The target is a GyrI-like domain-containing protein from Actinomycetes.

Target sequence: MTSIRIIEGTEQPTAGIRERVRMDDLASFFSRAFHDTLEALQEQGVSASGAPFGKYYGTPTETVDVEAGYPIVTHFVPTRNVISGMLPAGRRLEATHVGPYKTIGSTYADAARLMSEANLAPAGLMWESYLSDPTTDPDPQHLLTRICWPVTKTATTSKHEDRR

Starting binder: MRRRRRRRGRNRRRRRLRDEMLEEFKEQLKDQVKKMRKVLDEFKKKNGDGDDDDDDPSRALLMLLLWRLLFQVVSAFVFDMIFLFF

This is the structural model for those sequences.
């Protein structure tokens, strides 16, 4: 069952590749990023500790500021273009989409509605984590996709210094 | 792509399937980018480029809609890419 909540999330260290990528180049980016990150982890004997992720900064335009990689729990030394990073702690909307991707748009719509009802706005970044490994469970009804949006409060009137 | 595999009938299916998926993704993404540009243009028409408050509900809605449009295509692709690379 798809769920959507506002939570105080915990920090998750990561290894990945971050680039500003033209839309036409997204496919090659994801191909390189997951492969090269996993290769770098294997070279250091570091195991991915969970689901691969895609993390996106700012607002998408003709380009996307995107980071893709794997969570880790042990020390990783940045190598080549694979960097250390994190999925940040703090207040966030967390949705877990259950089922096939053709229905994921409704989960995004529900997330937007919950933010609005709670007077929250996206803080300027988000990520998706692909919690299901289809090589071990290929049933599309069991697919779990986590969507995380750090949020800030949408105050109607406050001193702009804090909001600017 | 699925029909293309039948025409070849050989065991290089994984690599060819990936290439076909990549081409389909590029086509789908092109359509979504067009939708995203339309949304952005309509937002700028209605709101102009004047001073914007960071907590403006219209700007938050814009961001959420653009990300929704992007992930209608990208989420499935990233998932499939991870699967085909293993």
């Amino acid at each position: 069952m798809t769920s959507i909540r506002i939570i105080e999330g915990t920090e998750q260290p990561t290894a990945g590749i971050r680039e500003r990528v033209r839309m036409d180049d997204l496919a090659s980016f994801f191909s390189r990023a997951f492969h090269d990150t996993l290769e770098a982890l294997q070279e250091q004997g570091v195991s991915a500790s969970g689901a691969p992720f895609g993390k996106y900064y700012g607002t998408p335009t003709e380009t996307v500021d995107v980071e893709a990689g794997y969570p880790i729990v042990t020390h990783f030394v940045p190598t080549r273009n694979v960097i250390s990073g994190m999925l940040p702690a703090g207040r966030r909307l967390e949705a877990t989409h259950v089922g096939p991707y053709k229905t994921i748009g409704s989960t995004y719509a529900d997330a937007a509605r919950l933010m609005s009802e709670a007077n929250l706005a996206p803080a300027g970044l988000m990520w998706e984590s692909y919690l299901s490994d289809p090589t071990t469970d290929p049933d599309p009804q069991h697919l779990l996709t986590r969507i995380c949006w750090p949020v800030t409060k949408t105050a109607t009137t406050s001193k702009h210094e804090d909001r600017r | 792509m699925r029909r293309r595999r039948r025409r070849r009938g050989r065991n290089r299916r994984r690599r060819r399937l990936r290439d076909e998926m990549l081409e389909e993704f590029k086509e789908q993404l092109k359509d979504q980018v067009k939708k995203m540009r339309k949304v952005l243009d309509e937002f700028k028409k209605k709101n102009g480029d004047g001073d914007d408050d960071d907590d403006d509900p219209s700007r938050a809605l814009l961001m959420l809609l653009l990300w929704r449009l992007l992930f209608q295509v990208v989420s499935a692709f990233v998932f499939d890419m991870i699967f085909l690379f293993f």

All structures and binding outcomes here are computational predictions, and none has been measured.

Problem: The starting binder is the template. In its second helix, F71 lies against target Y56, Y108, M126 and E128, and S75 hydrogen-bonds to E128. What follows from F71Q and S75T, plus G50D and D55G at loop positions without steady contacts?

Solution: The design ranks far worse. No reliable pose emerges, so contacts cannot identify the cause.

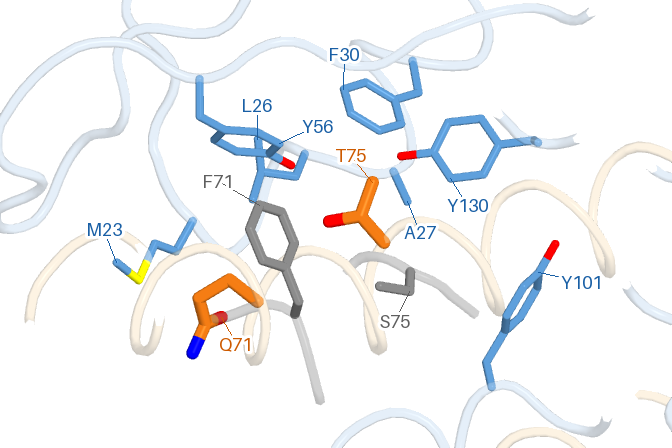
F71Q and S75T near target Y56 and Y101, with old side chains gray, new ones orange and target residues blue. The close-ups each come from a single predicted structure, whose polar contacts are dashed; some don't hold up in repeat predictions, and the text doesn't count them.

Problem: Binder F79 touches target Y101, Y130, P134 and L143, while I82 meets F34, P52 and Y130. How do F79Q and I82L fare with S75T?

Solution: The rank hardly moves, and the template stays. T75 keeps the hydrogen bond, L82 keeps isoleucine's partners, and Q79 retains only L143. The ring at 79 seems dispensable.

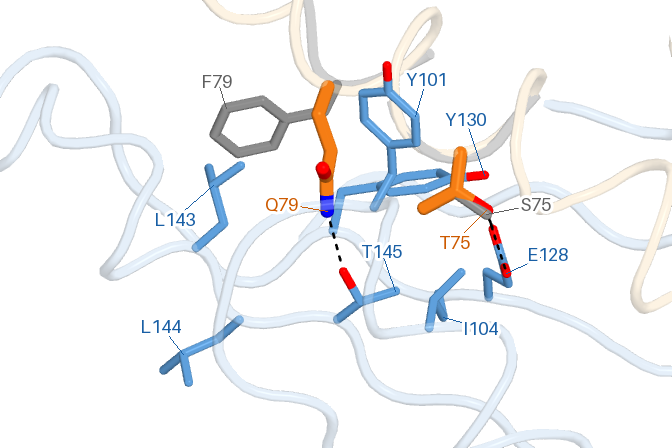
F79Q and S75T with target Y101, E128 and L143.

Problem: In the binder's first helix, L29 touches target M23 and L40 has no steady partner. What happens when L29M and L40R join F71Q and F79A?

Solution: The modelled interaction gets stronger, making this the template. R40 forms a salt bridge with target E62, Q71 hydrogen-bonds to Y56, M29 adds D24, and A79 touches Y101. The new polar pairings plausibly help, though no edit is isolated.

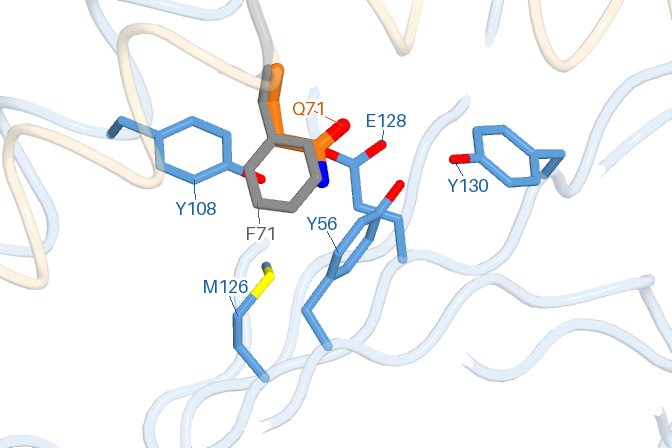
F71Q among target Y56, Y108 and E128.

Problem: Binder R68 hydrogen-bonds to the backbone of target G105, M81 touches A27 and S31, and loop residue D53 has no steady contact. What do R68F, M81Q, D53S and I82L do?

Solution: They are predicted to be damaging together. F68 cannot make the hydrogen bond, Q81 loses steady contact, and L82 loses target Y130. Any of these losses could contribute.

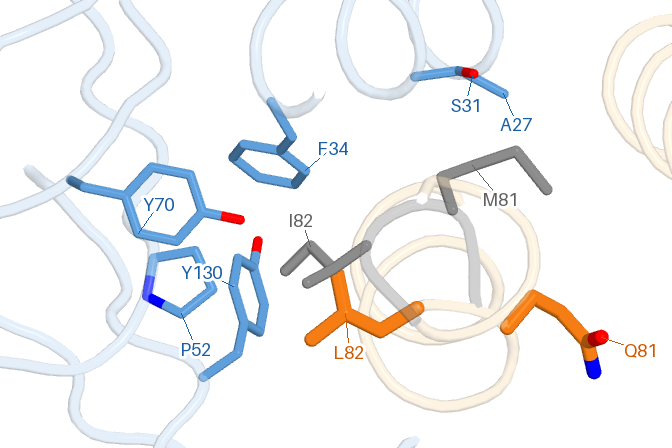
I82L and M81Q near target S31, F34 and P52.

Problem: Binder F25 rests on target D24, L26 and A27, M63 on T59, P122 and G124, and R40 pairs with E62. What about F25R, M63R and R40D, with D56G at a non-contacting loop position?

Solution: This ranks far worse, with no dependable pose. D40 may repel target E62, and the arginines may suit their largely nonpolar surroundings poorly.

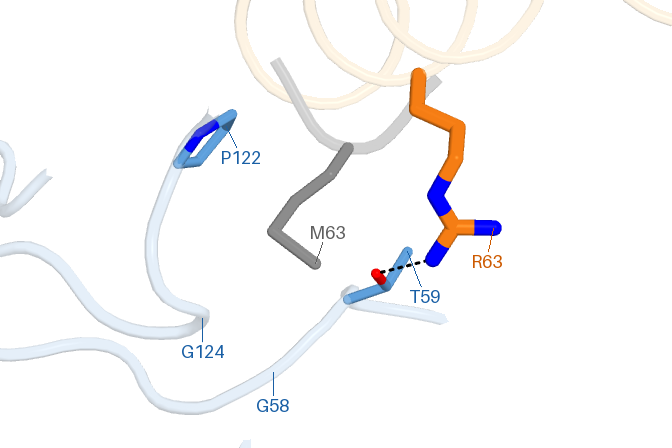
M63R beside target T59, P122 and G124.

Problem: Binder F83 touches target S132, D133 and P134, and F86 touches H35. How do F83M and F86A fare with R40M and S75W, which replace the partners of target E62 and E128?

Solution: The predicted interaction is much weaker, and the pose is uncertain. Methionine cannot form a salt bridge, and tryptophan probably crowds serine's site.

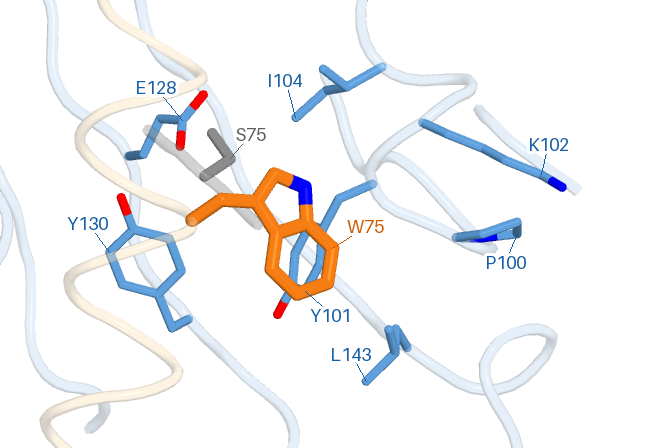
S75W overlaid on the template's pose, near target Y101 and E128.

Problem: Binder D80 has no steady partner, M81 touches target A27 and S31, and I82 meets F34, P52 and Y130. What comes of D80Q, M81L and I82L?

Solution: The combination is predicted to be advantageous and becomes the template. L81 reaches target F30, S31 and F34, L82 keeps the same partners, and Q80 stays uninvolved. Leucine at 81 may fit the aromatic patch better, although the edits share the credit.

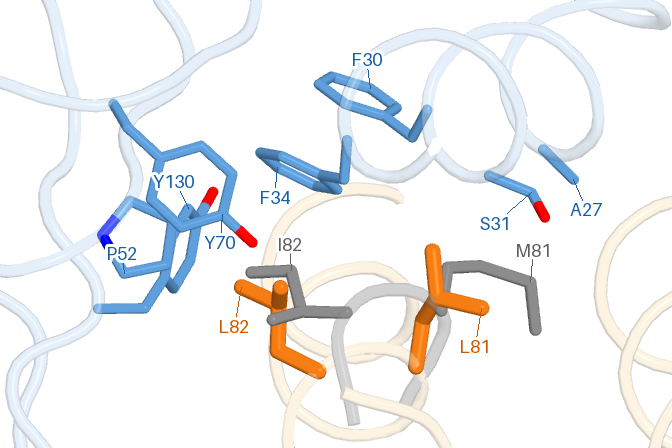
I82L and M81L against target F30, F34 and P52.

Problem: Binder V33 touches target M23, L64 meets A112, M115 and P122, and F83 now meets P134, P138 and L143. How do V33S, L64Q and F83P rank?

Solution: They rank worse. S33 only grazes M23, Q64 trades M115 for W149, and P83 retains just P134. Reduced hydrophobic packing is a likely cause.

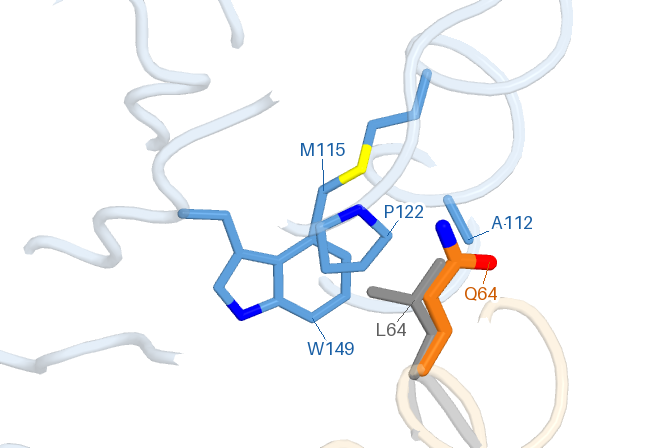
L64Q among target A112, M115, P122 and W149.

Problem: Binder M63 lies along target G58, T59, P122 and G124, and L70 touches M23 and Y56. What do M63Q and L70F do, with D52G at a non-contacting loop position?

Solution: They are predicted to be tolerated, leaving the template in place. Q63 hydrogen-bonds to the backbone of target G58, and F70 adds L26 and V64. Binder M29 and M36 lose M23, perhaps offsetting those gains.

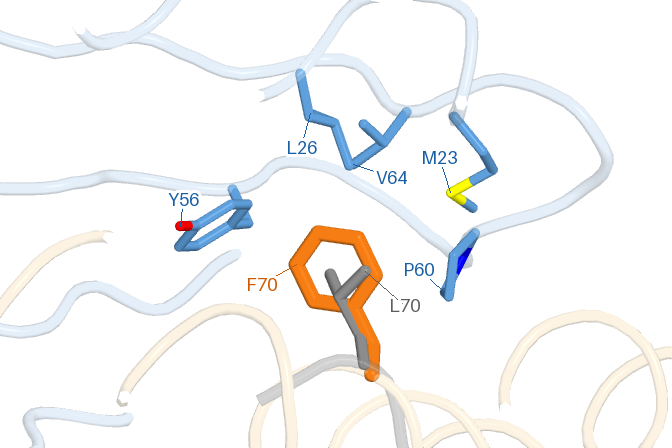
L70F near target M23, L26, Y56 and V64.

Problem: Binder R37 forms a salt bridge with target E62, L66 touches P60, and A79 meets Y101 and Y130. What follows from R37F, L66F and A79Q?

Solution: The modelled interaction gets weaker. F66 adds target T59 and Q79 hydrogen-bonds to T145, but F37 finds no steady partner. The lost salt bridge may outweigh the additions.

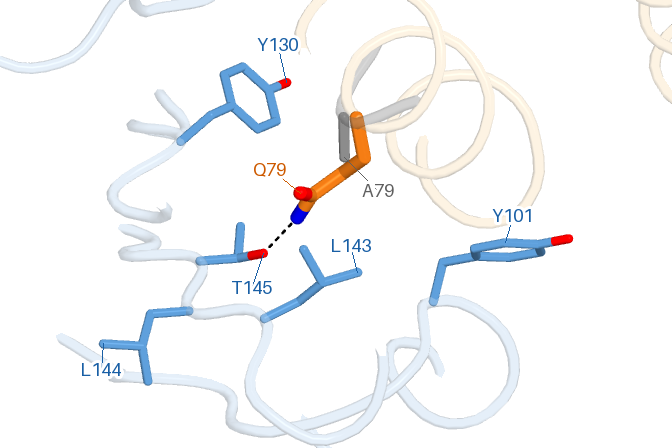
A79Q near target Y101, Y130 and T145.

Problem: Binder F77 touches target A27, V78 sits against F30, F34 and Y130, and F83 meets P134, P138 and L143. What about F77V, V78F and F83L?

Solution: The design ranks far worse. V77 keeps A27, F78 exchanges F30 for P52, and L83 retains only P134. A ring at 78 may be too bulky, though the contacts do not fully explain so large a drop.

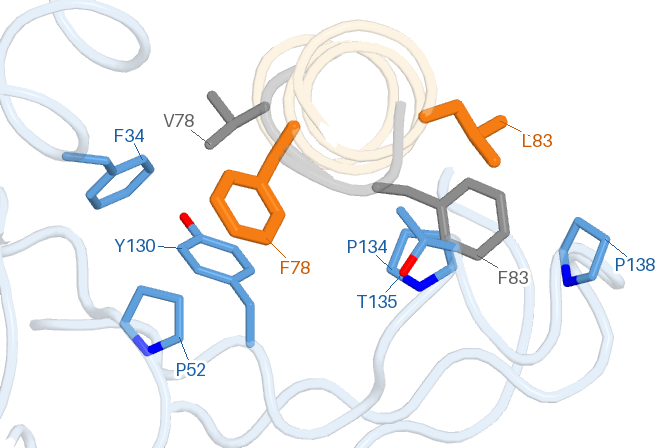
F83L and V78F near target F34, Y130 and P134, with the template overlaid on the new pose.

Problem: Binder F25 touches target L26 and A27, L81 meets F30, S31 and F34, and F83 lies by P134. How do F25Y, L81P and F83N fare, with D53M in the loop?

Solution: They are predicted to be severely damaging, and no convincing pose appears. Proline at 81 may disrupt the helix, while asparagine offers little hydrophobic surface.

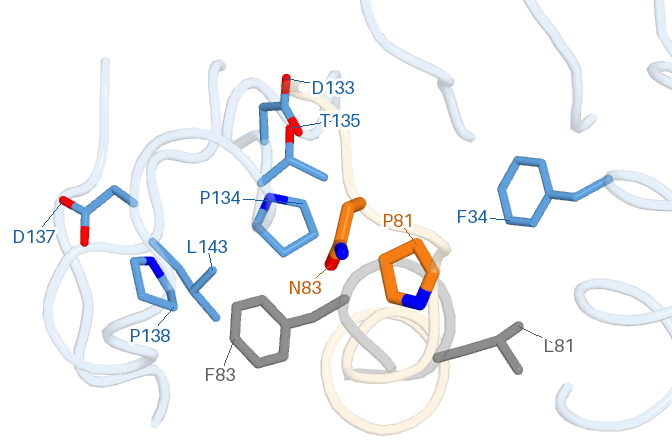
F83N and L81P overlaid on the template's pose, near target F34 and P134.

Problem: Binder S75 touches target Y101 and hydrogen-bonds to E128. What if S75T accompanies M63Q, by target G58, and L70F, by M23?

Solution: The rank is essentially unchanged, so the template stays. Q63 and F70 repeat their earlier contacts. T75 adds target I104 and keeps the hydrogen bond, suggesting either small hydroxyl side chain serves.

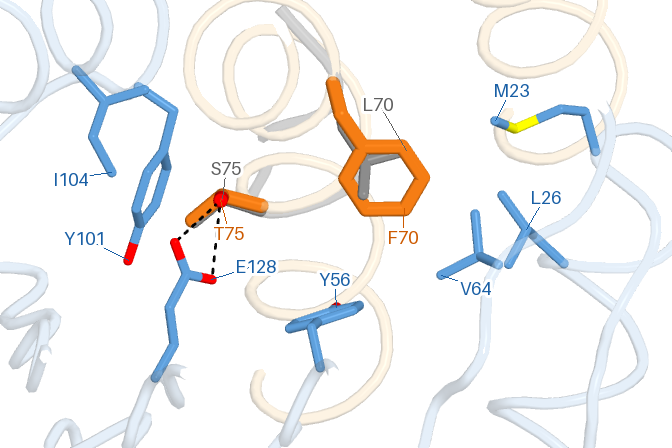
S75T and L70F with target M23, Y56, I104 and E128.

Problem: Binder L62 has no steady contact, L64 meets target A112, M115 and P122, and V78 meets F30, F34 and Y130. What do L62I, L64S and V78M do?

Solution: Predicted binding weakens. I62 stays uninvolved and M78 keeps valine's partners, but S64 touches only target W149. As with glutamine, a polar residue at 64 probably serves this hydrophobic patch poorly.

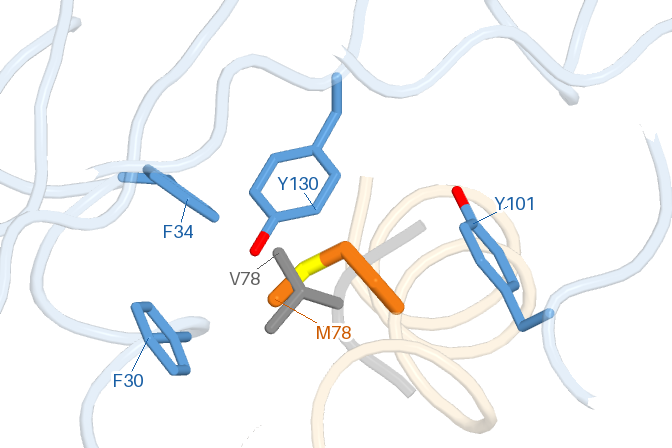
V78M among target F30, F34 and Y130.

Problem: Binder R68 hydrogen-bonds to target G105, L70 touches M23 and Y56, and F83 reaches P138 and L143. How do R68I, L70Y and F83L rank?

Solution: This design ranks worse. Y70 adds target L26 and V64, but I68 loses the hydrogen bond and L83 again keeps only P134. Binder R40 also loses its salt bridge, so several causes are plausible.

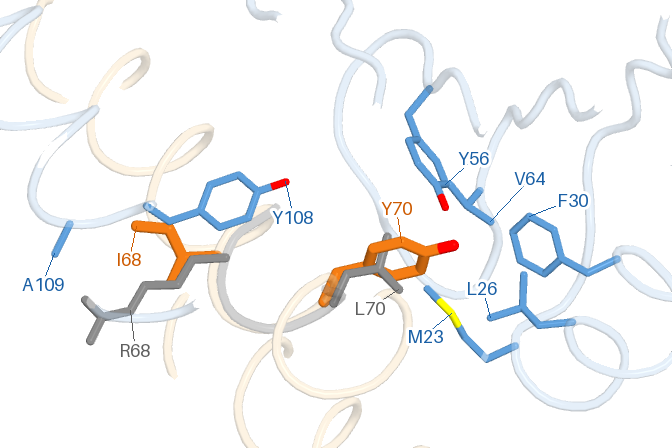
L70Y and R68I near target M23, Y56 and Y108.

Problem: Binder W67 hydrogen-bonds to the backbone of target G58 and touches P60, P122, M126 and W149, among others. What does W67F do alongside M63Q and S58A, the latter at a non-contacting helix position?

Solution: The edits are predicted to be tolerated, without replacing the template. F67 keeps P60, M126 and W149 and adds Y56. It loses the hydrogen bond, but Q63 supplies one to G58, possibly compensating.

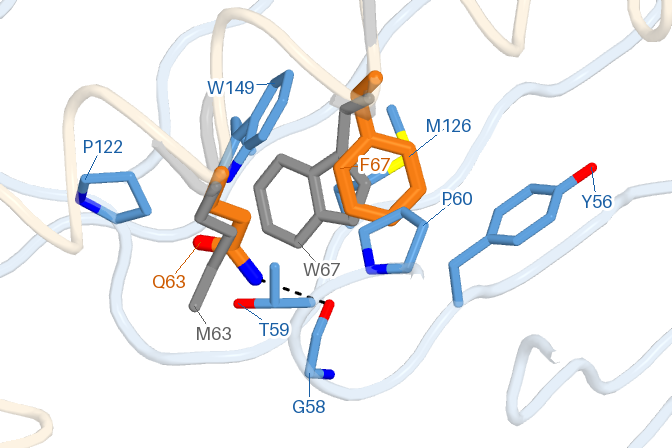
W67F and M63Q near target G58, P60 and W149.

Problem: Binder L22 grazes target A27, D55 touches A155, L82 meets F34, P52 and Y130, and F86 meets F34, H35 and L38. What comes of L22Y, D55F, L82A and F86I?

Solution: The design ranks about level with the template. A82 loses Y130 and I86 keeps only L38, while Y22 hydrogen-bonds to target S31 and F55 adds A121 and T154. Gains and losses may cancel.

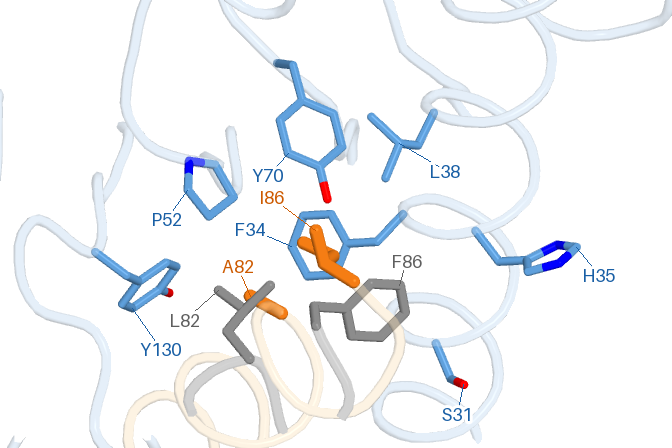
L82A and F86I near target F34, L38 and P52.

The best design carries L29M, L40R, F71Q, F79A, D80Q, M81L and I82L. It ranks far better than the start, with a confidently predicted interface.

Final binder: MRRRRRRRGRNRRRRRLRDEMLEEFKEQMKDQVKKMRKVRDEFKKKNGDGDDDDDDPSRALLMLLLWRLLQQVVSAFVAQLLFLFF

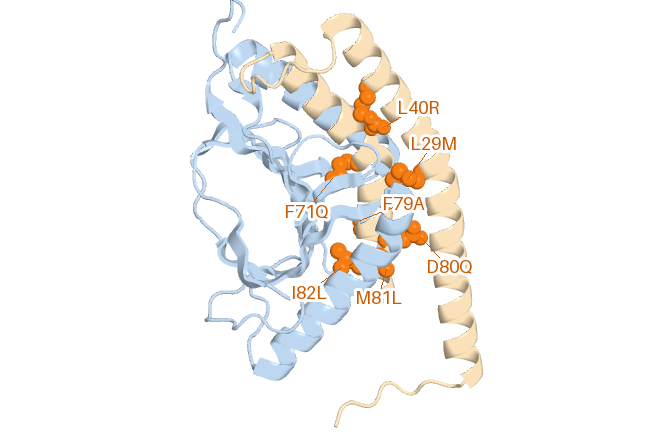
The final complex, with the target pale blue, the binder pale orange and changed side chains as orange spheres.

The predictions favor a largely hydrophobic second helix with well-placed polar groups, though every inference rests on combined edits. On the binder, they favor leucine at 64 against target A112 and M115, an aromatic at 67 by W149, valine at 78 and leucines at 81 and 82 around F34, and phenylalanine at 83 by P134. Binder position 70 accepts leucine or phenylalanine against target M23, and alanine suffices at 79.

The favored polar pairings are binder R37 and R40 with target E62, R68 with the G105 backbone, Q71 with Y56, and serine or threonine at 75 with E128. The predictions argue against replacing those arginines, making 64 polar, putting bulky rings at 75 or 78, or introducing proline near the end of the second helix.